# Swaps at a nanobody's interface with a sugar epimerase

The target was a nucleoside-diphosphate sugar epimerase from Burkholderiales.

Target sequence: MNSTNARTFGAGSRRDVCRTQSATSTPEIESLDIPATILRPAYFMQNERMVQQVIQGYGVYPVPIGSAGVAMIDARDIADVAVAELLRRDRAPVPLPRATLELVGPERLTGASVVRIWSAALGREVTYGGDDVAAFEGQMASMAPSWLAYDMRLMMAGIQKFGMHGADGAADRLQAMLGRPLRKYTDFVKQAIAAS

Starting nanobody, numbered sequentially along the chain: QVQLQESGGGLVQPGGSLRLSCAASGLSIIGKISSWYRQAPGKERELVATTNILGNRAQYADSVKGRFTISRDNAKNTVSLQMNSLKPEDTAVYYCNLTKVVGAVATNYWGQGTQVTVSS

Folding the sequences together gives this model.
Amino acid sequence: MNSTNARTFGAGSRRDVCRTQSATSTPEIESLDIPATILRPAYFMQNERMVQQVIQGYGVYPVPIGSAGVAMIDARDIADVAVAELLRRDRAPVPLPRATLELVGPERLTGASVVRIWSAALGREVTYGGDDVAAFEGQMASMAPSWLAYDMRLMMAGIQKFGMHGADGAADRLQAMLGRPLRKYTDFVKQAIAAS
Amino acid sequence: QVQLQESGGGLVQPGGSLRLSCAASGLSIIGKISSWYRQAPGKERELVATTNILGNRAQYADSVKGRFTISRDNAKNTVSLQMNSLKPEDTAVYYCNLTKVVGAVATNYWGQGTQVTVSS
Repeated sequence: MNSTNARTFGAGSRRDVCRTQSATSTPEIESLDIPATILRPAYFMQNERMVQQVIQGYGVYPVPIGSAGVAMIDARDIADVAVAELLRRDRAPVPLPRATLELVGPERLTGASVVRIWSAALGREVTYGGDDVAAFEGQMASMAPSWLAYDMRLMMAGIQKFGMHGADGAADRLQAMLGRPLRKYTDFVKQAIAAS
Repeated sequence: QVQLQESGGGLVQPGGSLRLSCAASGLSIIGKISSWYRQAPGKERELVATTNILGNRAQYADSVKGRFTISRDNAKNTVSLQMNSLKPEDTAVYYCNLTKVVGAVATNYWGQGTQVTVSS
């Protein structure tokens, strides 16, 4: 009943659950005291598929990511890091301490750098749509619940003000774990265009 | 609310010139794609000229390249189309368009149109 009723890798991120459940979706796993790694991913490159038609059709990058820098990560690299970490823990001779990994991509992307990448890949000009997060919320609200549109606005405002690039060395740690370079935004964009 | 009002149309002889103007209210032209379209009787509406959102690059239909020039005046919130060396084939109703792109959505705003007639 008491401490024996808790749960999971990844369950609920509340304060106590981060201690116990940062590994699972079942928030009361803390009583099991499972050693775990907390994965904190940055903005997914795959989210760009949502705006790809607008980019190709109108020549505008319409996500208000600003100029502070967001280290977008390929979801495939998230998966590969998760597998590498599970194997590392499985092969350890003793249980490893809890750890946190910031899952960031290799590039601090800005509105300016993203449009250069899309322009080069498409062979025609793409321009940055600007920093208006309120307009972004308004358009998201026409397609999604109002709470999700608001959360996306807050995330974009935070990216604009502080960036989203993790601590120094975060990407290098992931590359060392994988034994290879992380996937680049340029490669993601080329693949997205080829699949369209 | 948002209104685009075209002006400057009329009757002109072949080889003549006209300057169309589009005054926008309720929406800034800054950061929007600005375009001119035309529709001749019995034909579909076709793109004539367009700018990127910065207003620093323009593209033109092949039939008007070298003769027509799109421009913007940010201070007056107007889009213009200078039409030179006009031909009877340019006879059409000309429409101003602004396209606002935010997220995955593009919204088009249209004017009511202004008639251009090229005839002797």

All structures and binding effects here came from computation, and none was measured.

## CDR2 and CDR3 against target E125 and Y58

In round 1, under R57T and N108H, predicted affinity moved downward from the starting design. Binder R57 in CDR2 had formed a salt bridge with target E125, while binder N108 in CDR3 only grazed target Y58. Threonine cannot keep that charge pair, which may have mattered here, but the variant could not be placed reliably, so its new contacts were unknown. The starting design remained the current lead.

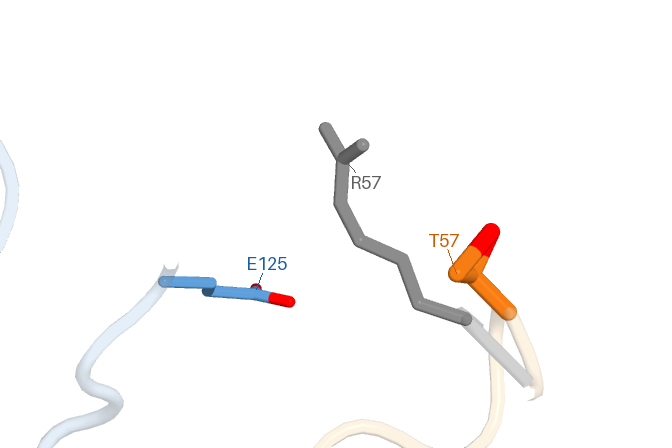
R57T beside target E125, overlaid on the earlier pose, with the old side chain gray, the new one orange and the target blue. Here and below, any dashes link polar atoms that lie close in one sampled model; some don't hold up in repeat predictions, and the text doesn't count them.

The call for round 2, with T99Y, V102E and G103Q, was that predicted binding went down. In the binder's CDR3, T99 had rested on target Y58 and V102 on target A135 and Q139, while G103 skimmed target V51, V54, P62 and F136. No dependable pose emerged. A charge and an amide may have been costly to bury against that mostly nonpolar surface.

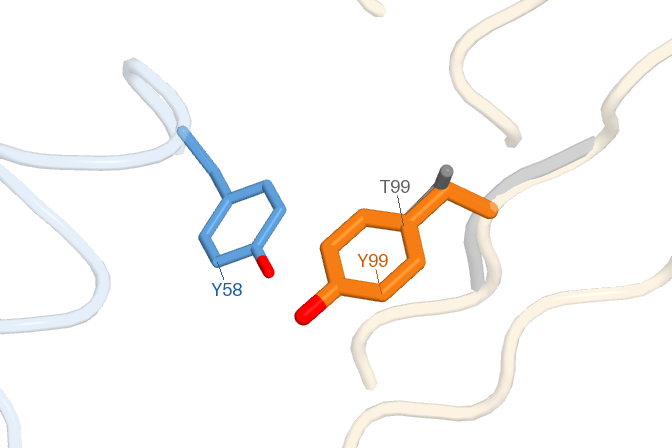
T99Y beside target Y58, overlaid on the earlier pose.

Bearing L54S, R57K and A106F, the round 3 binder was predicted to bind less strongly. Binder L54 had leaned on target T127, R57 had paired with target E125, and A106 had sat against target Y58. Lysine kept the charge, but serine gave up nonpolar surface and phenylalanine needed much more room. With the new pose uncertain, the blame could not be divided.

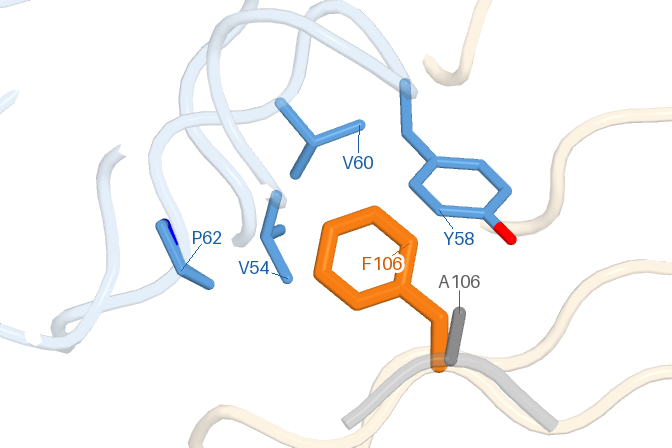
A106F near target V54, Y58, V60 and P62, overlaid on the earlier pose.

## The CDR3 tip and the target helices

Round 4's G103V, A104L and V105L were expected to weaken binding. Beside the lightly touching G103, binder A104 had met target M143 and V105 had met target Q139. All three swaps added hydrophobic bulk, yet the model found no convincing placement. Enlarging consecutive residues may have crowded the tip of the loop.

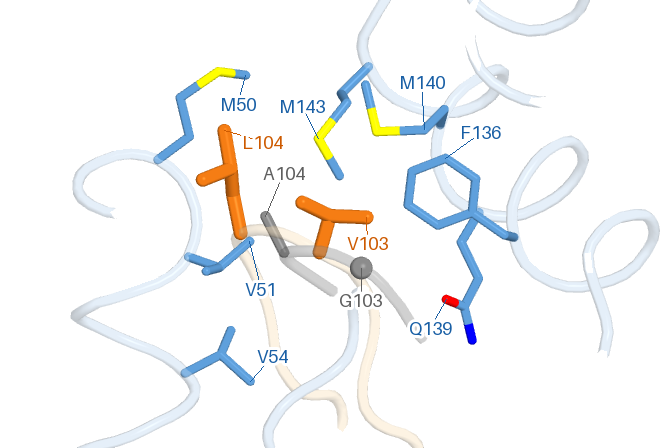
G103V and A104L among target M50, V51, F136, M140 and M143.

Under V102K, G103L and A104P in round 5, computed affinity also fell. Lysine put a charge where binder V102 had lain against target A135 and Q139, and proline restricted the backbone where A104 had reached target M143. Together with the loss of a flexible glycine, this could have reshaped the loop, though no trustworthy structure showed it.

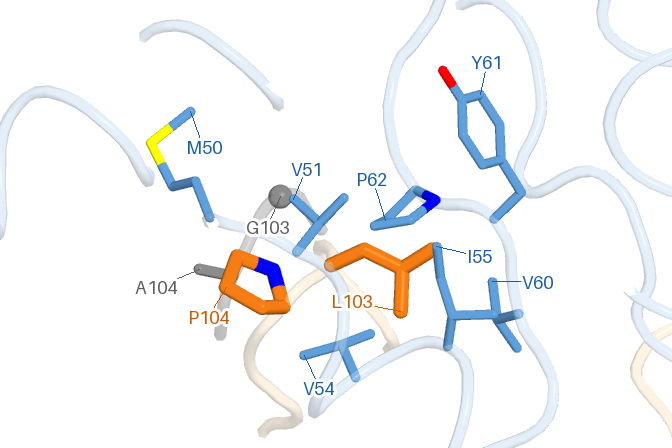
G103L and A104P near target M50, V51, V54 and P62, overlaid on the earlier pose.

## Around target V60, T127 and their neighbors

For I53Q, V101F and A106F in round 6, the computed call was weaker binding. Binder I53 had covered target V60 and T127, V101 had covered target Y58 and V60, and A106 had adjoined the same tyrosine. The new contacts were unresolved. Plausibly, glutamine was too polar for this patch, or the two rings were too large.

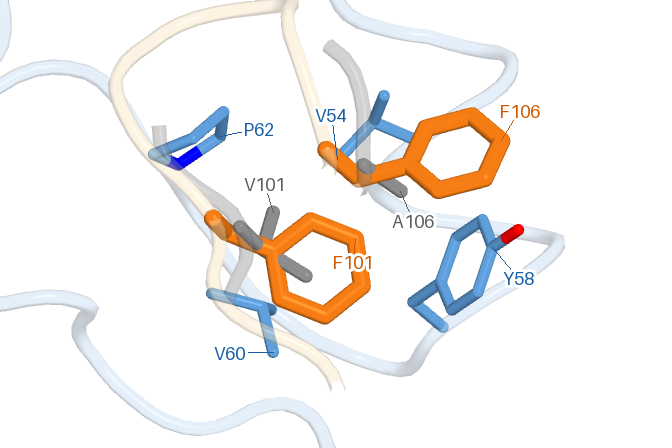
V101F and A106F near target Y58, V60 and P62, overlaid on the earlier pose.

Carrying N52M and I53V, the round 7 binder was modelled as holding the target less tightly. Binder N52 had hydrogen-bonded to target E125 and lain against target T127. Methionine has no side-chain donor for that bond, and valine shortened I53's reach toward target V60 and T127. Either loss might explain why the variant lacked a clear pose.

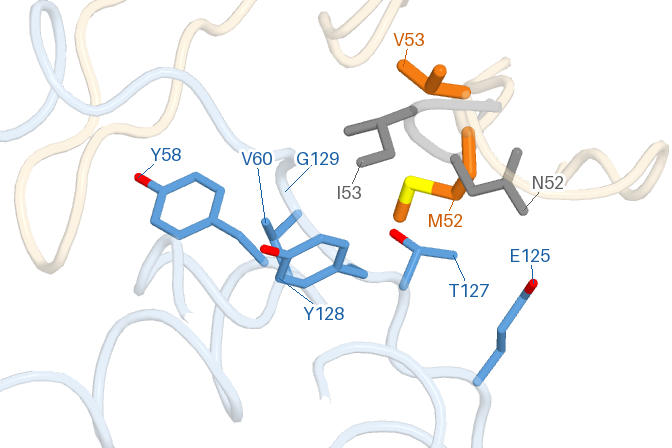
N52M and I53V near target V60, E125 and T127, overlaid on the earlier pose.

Round 8's L54Q, V101L and A104V were expected to loosen binding. Binder L54's contact with target T127 was now left to a polar residue, while V101, on target Y58 and V60, and A104, on target M143, both grew. The variant's placement was uncertain, and the old contacts did not single out a cause.

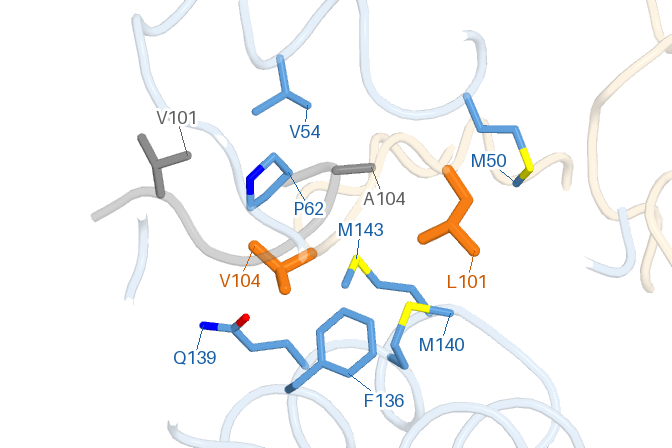
V101L and A104V near target V54, P62, F136 and M143.

## The E125 edge and the patch around target F136

Under N52R and G103F in round 9, predicted affinity dropped. Arginine might seem a natural partner for target E125, but it is much longer than the asparagine that had bonded there. Phenylalanine offered a ring to the nonpolar patch that binder G103 only brushed. Without a reliable pose, any benefit from one swap could not be separated from harm done by the other.

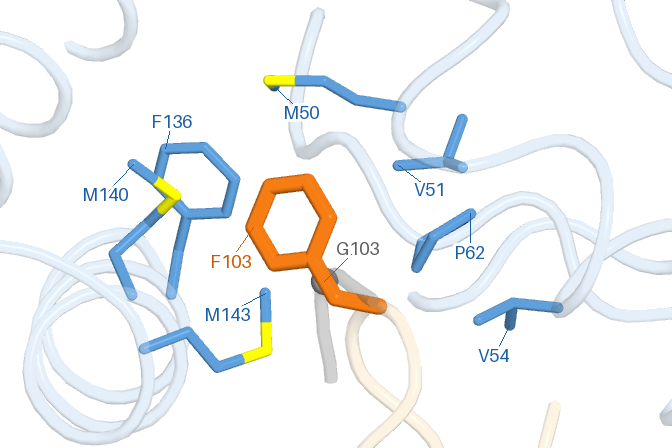
G103F among target M50, V51, F136, M140 and M143.

The call on round 10's I33Y, N52K and R57Q was that modelled binding declined. Binder I33 in CDR1 had nestled against target Y58 and V60, while N52 and R57 both held target E125. No firm pose resulted, perhaps because both partners of that glutamate changed at once, or because tyrosine overfilled the isoleucine's place.

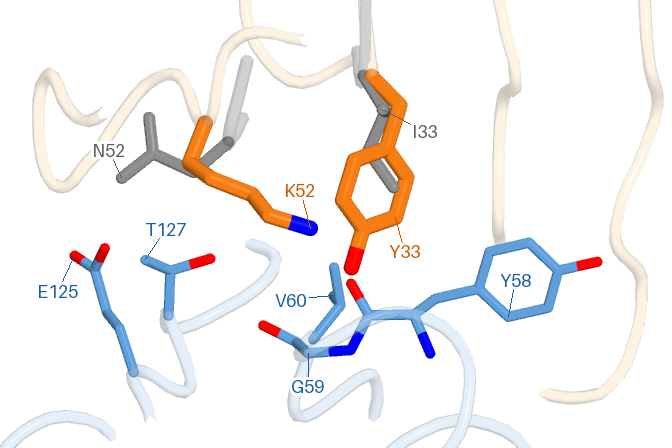
I33Y and N52K near target Y58, V60, E125 and T127, overlaid on the earlier pose.

Bearing G103Y and N108H, the round 11 binder was predicted to bind far more strongly. Where glycine had hardly touched, binder Y103 packed against target M50, V51, V63, F136, M140 and M143. Flexible methionines and a phenylalanine make good surroundings for an aromatic ring. Binder H108 meanwhile turned a glancing contact with target Y58 into packing and a hydrogen bond.

Filling the nonpolar patch probably mattered, though neither swap was tested alone. The similar ring in round 9 may have been undermined by N52R, or may have needed the hydroxyl or H108. Both swaps were carried forward in the current lead.

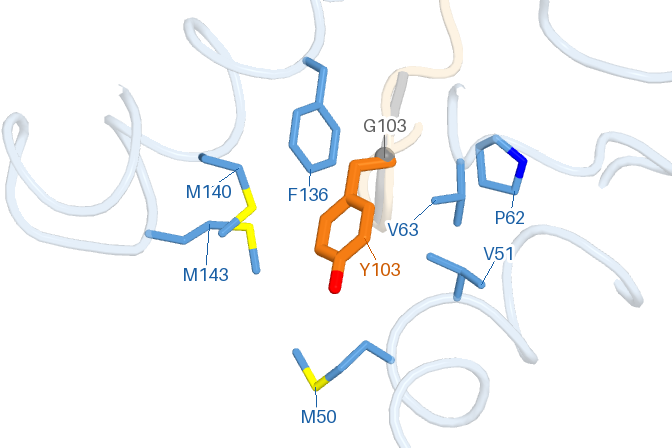
G103Y among target M50, V51, V63, F136, M140 and M143.

Round 12's N52T and V102A were expected to weaken binding greatly relative to that lead. Threonine may not have reached target E125 as binder N52 had, and alanine offered less surface to target A135 and Q139 than V102. Even with Y103 and H108 present, the model could no longer settle on a pose.

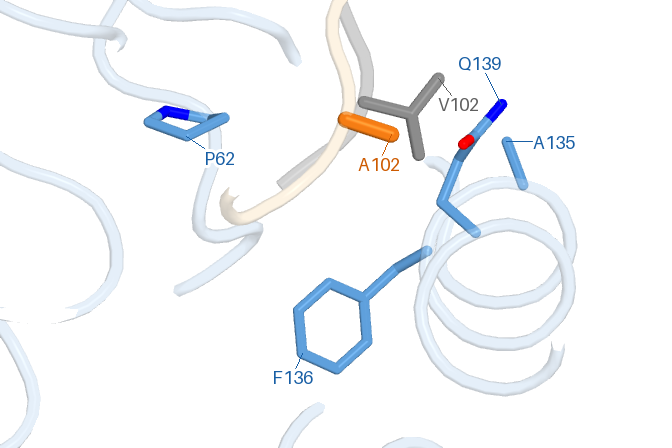
V102A near target P62, A135, F136 and Q139.

## CDR3 between target Q139 and Y58

Under R57P, V105I and A106W in round 13, computed affinity fell sharply. Proline removed binder R57's salt bridge to target E125 and constrained the backbone. Isoleucine was a modest change against target Q139, but tryptophan was a huge one where alanine had fitted against target Y58. The proline and tryptophan were the likelier culprits, although there was no dependable pose to check.

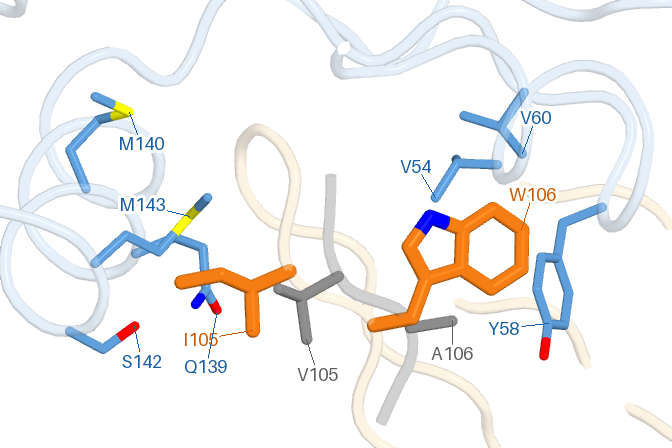
V105I and A106W near target Y58, V60, Q139 and M143, overlaid on the earlier pose.

For V102T, Y103S and A106Q in round 14, the call was a steep loss of predicted binding. Serine removed the binder ring that had lain among target M50, F136 and M140. The other swaps put polar groups where V102 had met target A135 and Q139 and where A106 had met target Y58. The pose became uncertain, plausibly because so much nonpolar contact was given up.

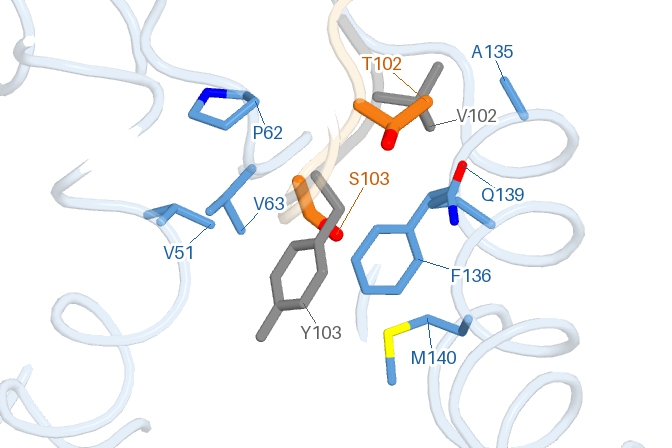
V102T and Y103S near target V63, A135, F136 and Q139, overlaid on the earlier pose.

With Y103S and A104P, the round 15 binder was modelled as binding far less strongly. In the current lead, binder A104 only skimmed target M50, V51, V54 and M143, so Y103 had much more packing to lose. That pointed toward the missing ring, but the new contacts were unresolved, and proline could also have distorted the loop.

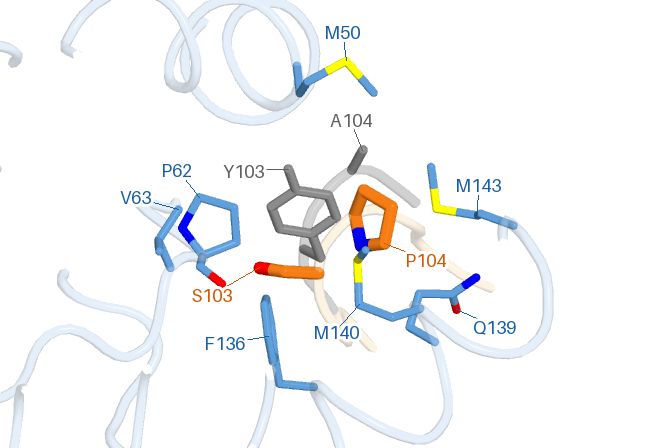
Y103S and A104P near target M50, F136, M140 and M143, overlaid on the earlier pose.

Round 16's Y103E, A104P and V105W were expected to weaken binding severely. Glutamate brought a charge to the greasy patch that binder Y103 had occupied, which is usually expensive without a partner. The proline and a bulky tryptophan facing target Q139 may have added to the cost. No credible placement emerged, and the round 11 design stayed the current lead.

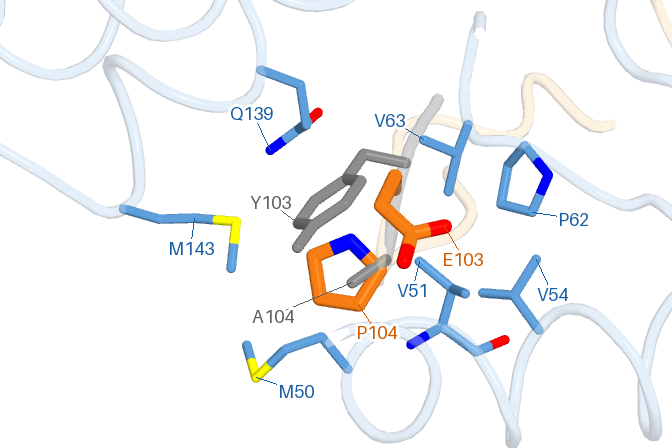
Y103E and A104P near target M50, V51, V63 and M143, overlaid on the earlier pose.

## Side chains facing target E125, Q139 and Y58

Under R57T, V105T and A106V in round 17, predicted affinity moved upward. Binder T57 still lay against target E125, with a hydrogen bond replacing the salt bridge. Binder T105 kept the contact with target Q139 and V106 kept that with target Y58, although binder V101 no longer reached that tyrosine.

Valine may have supplied a useful amount of bulk at 106, but the contacts did not clearly explain the gain. R57T and N108H, the losing pair from round 1, now sat together in an improved design, so their effect apparently depended on the other residues. All three swaps joined the current lead.

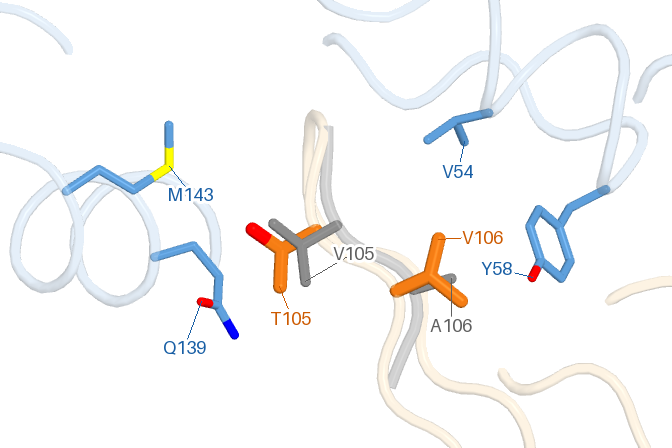
V105T and A106V near target V54, Y58, Q139 and M143.

The call for I30T, T99V and T105S in round 18 was that predicted binding went up. Binder S105 stayed against target Q139 and gained a hydrogen bond to it, perhaps because serine could orient its hydroxyl more freely than threonine. Binder V99 met target Y58 as T99 had, now with a wholly nonpolar side chain. Binder position 30 had no steady contact before or after, and H108 lost its packing on target Y58 while keeping the hydrogen bond. The three swaps were kept, with their separate contributions unknown.

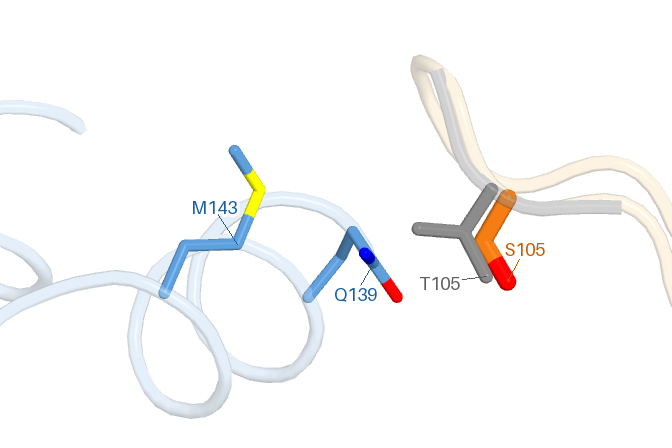
T105S beside target Q139 and M143.

## The whole interface

The round 18 design was the best overall, with a confidently modelled interface and far better predicted binding than the start. It carried I30T, R57T, T99V, G103Y, V105S, A106V and N108H.

Final sequence: QVQLQESGGGLVQPGGSLRLSCAASGLSITGKISSWYRQAPGKERELVATTNILGNTAQYADSVKGRFTISRDNAKNTVSLQMNSLKPEDTAVYYCNLVKVVYASVTHYWGQGTQVTVSS

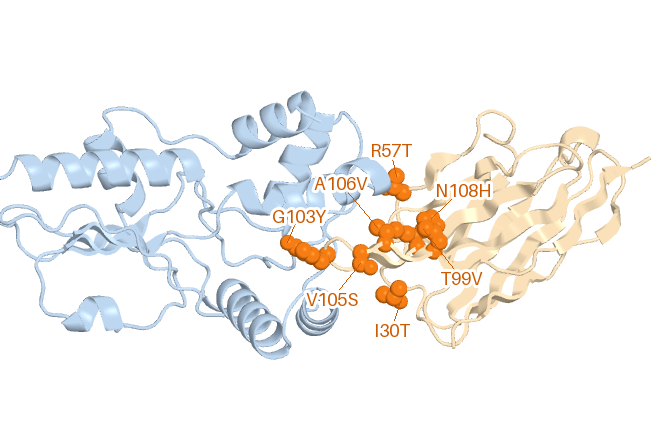
The final complex, with the target pale blue, the binder pale orange and side chains that differ from the start as orange spheres.

The predictions favored a tyrosine at binder 103, set into the patch formed by target M50, V51, V63, F136 and M140. Around it they favored aliphatic side chains: binder I33, V99, V101 and V106 across target Y58, V60 and P62, binder V102 on target A135 and Q139, and binder I53 and L54 on target T127. Modestly sized polar residues supplied the hydrogen bonds, from binder N52 and T57 to target E125, S105 to target Q139, and H108 to target Y58. A salt bridge to target E125 was not required.

The predictions went against designs that replaced binder N52, put serine or glutamate at 103, placed a charge at 102, introduced proline at 57 or 104, or added large rings at 99, 101, 105 or 106. Every swap came with others, so these warnings apply most firmly to the combinations tried.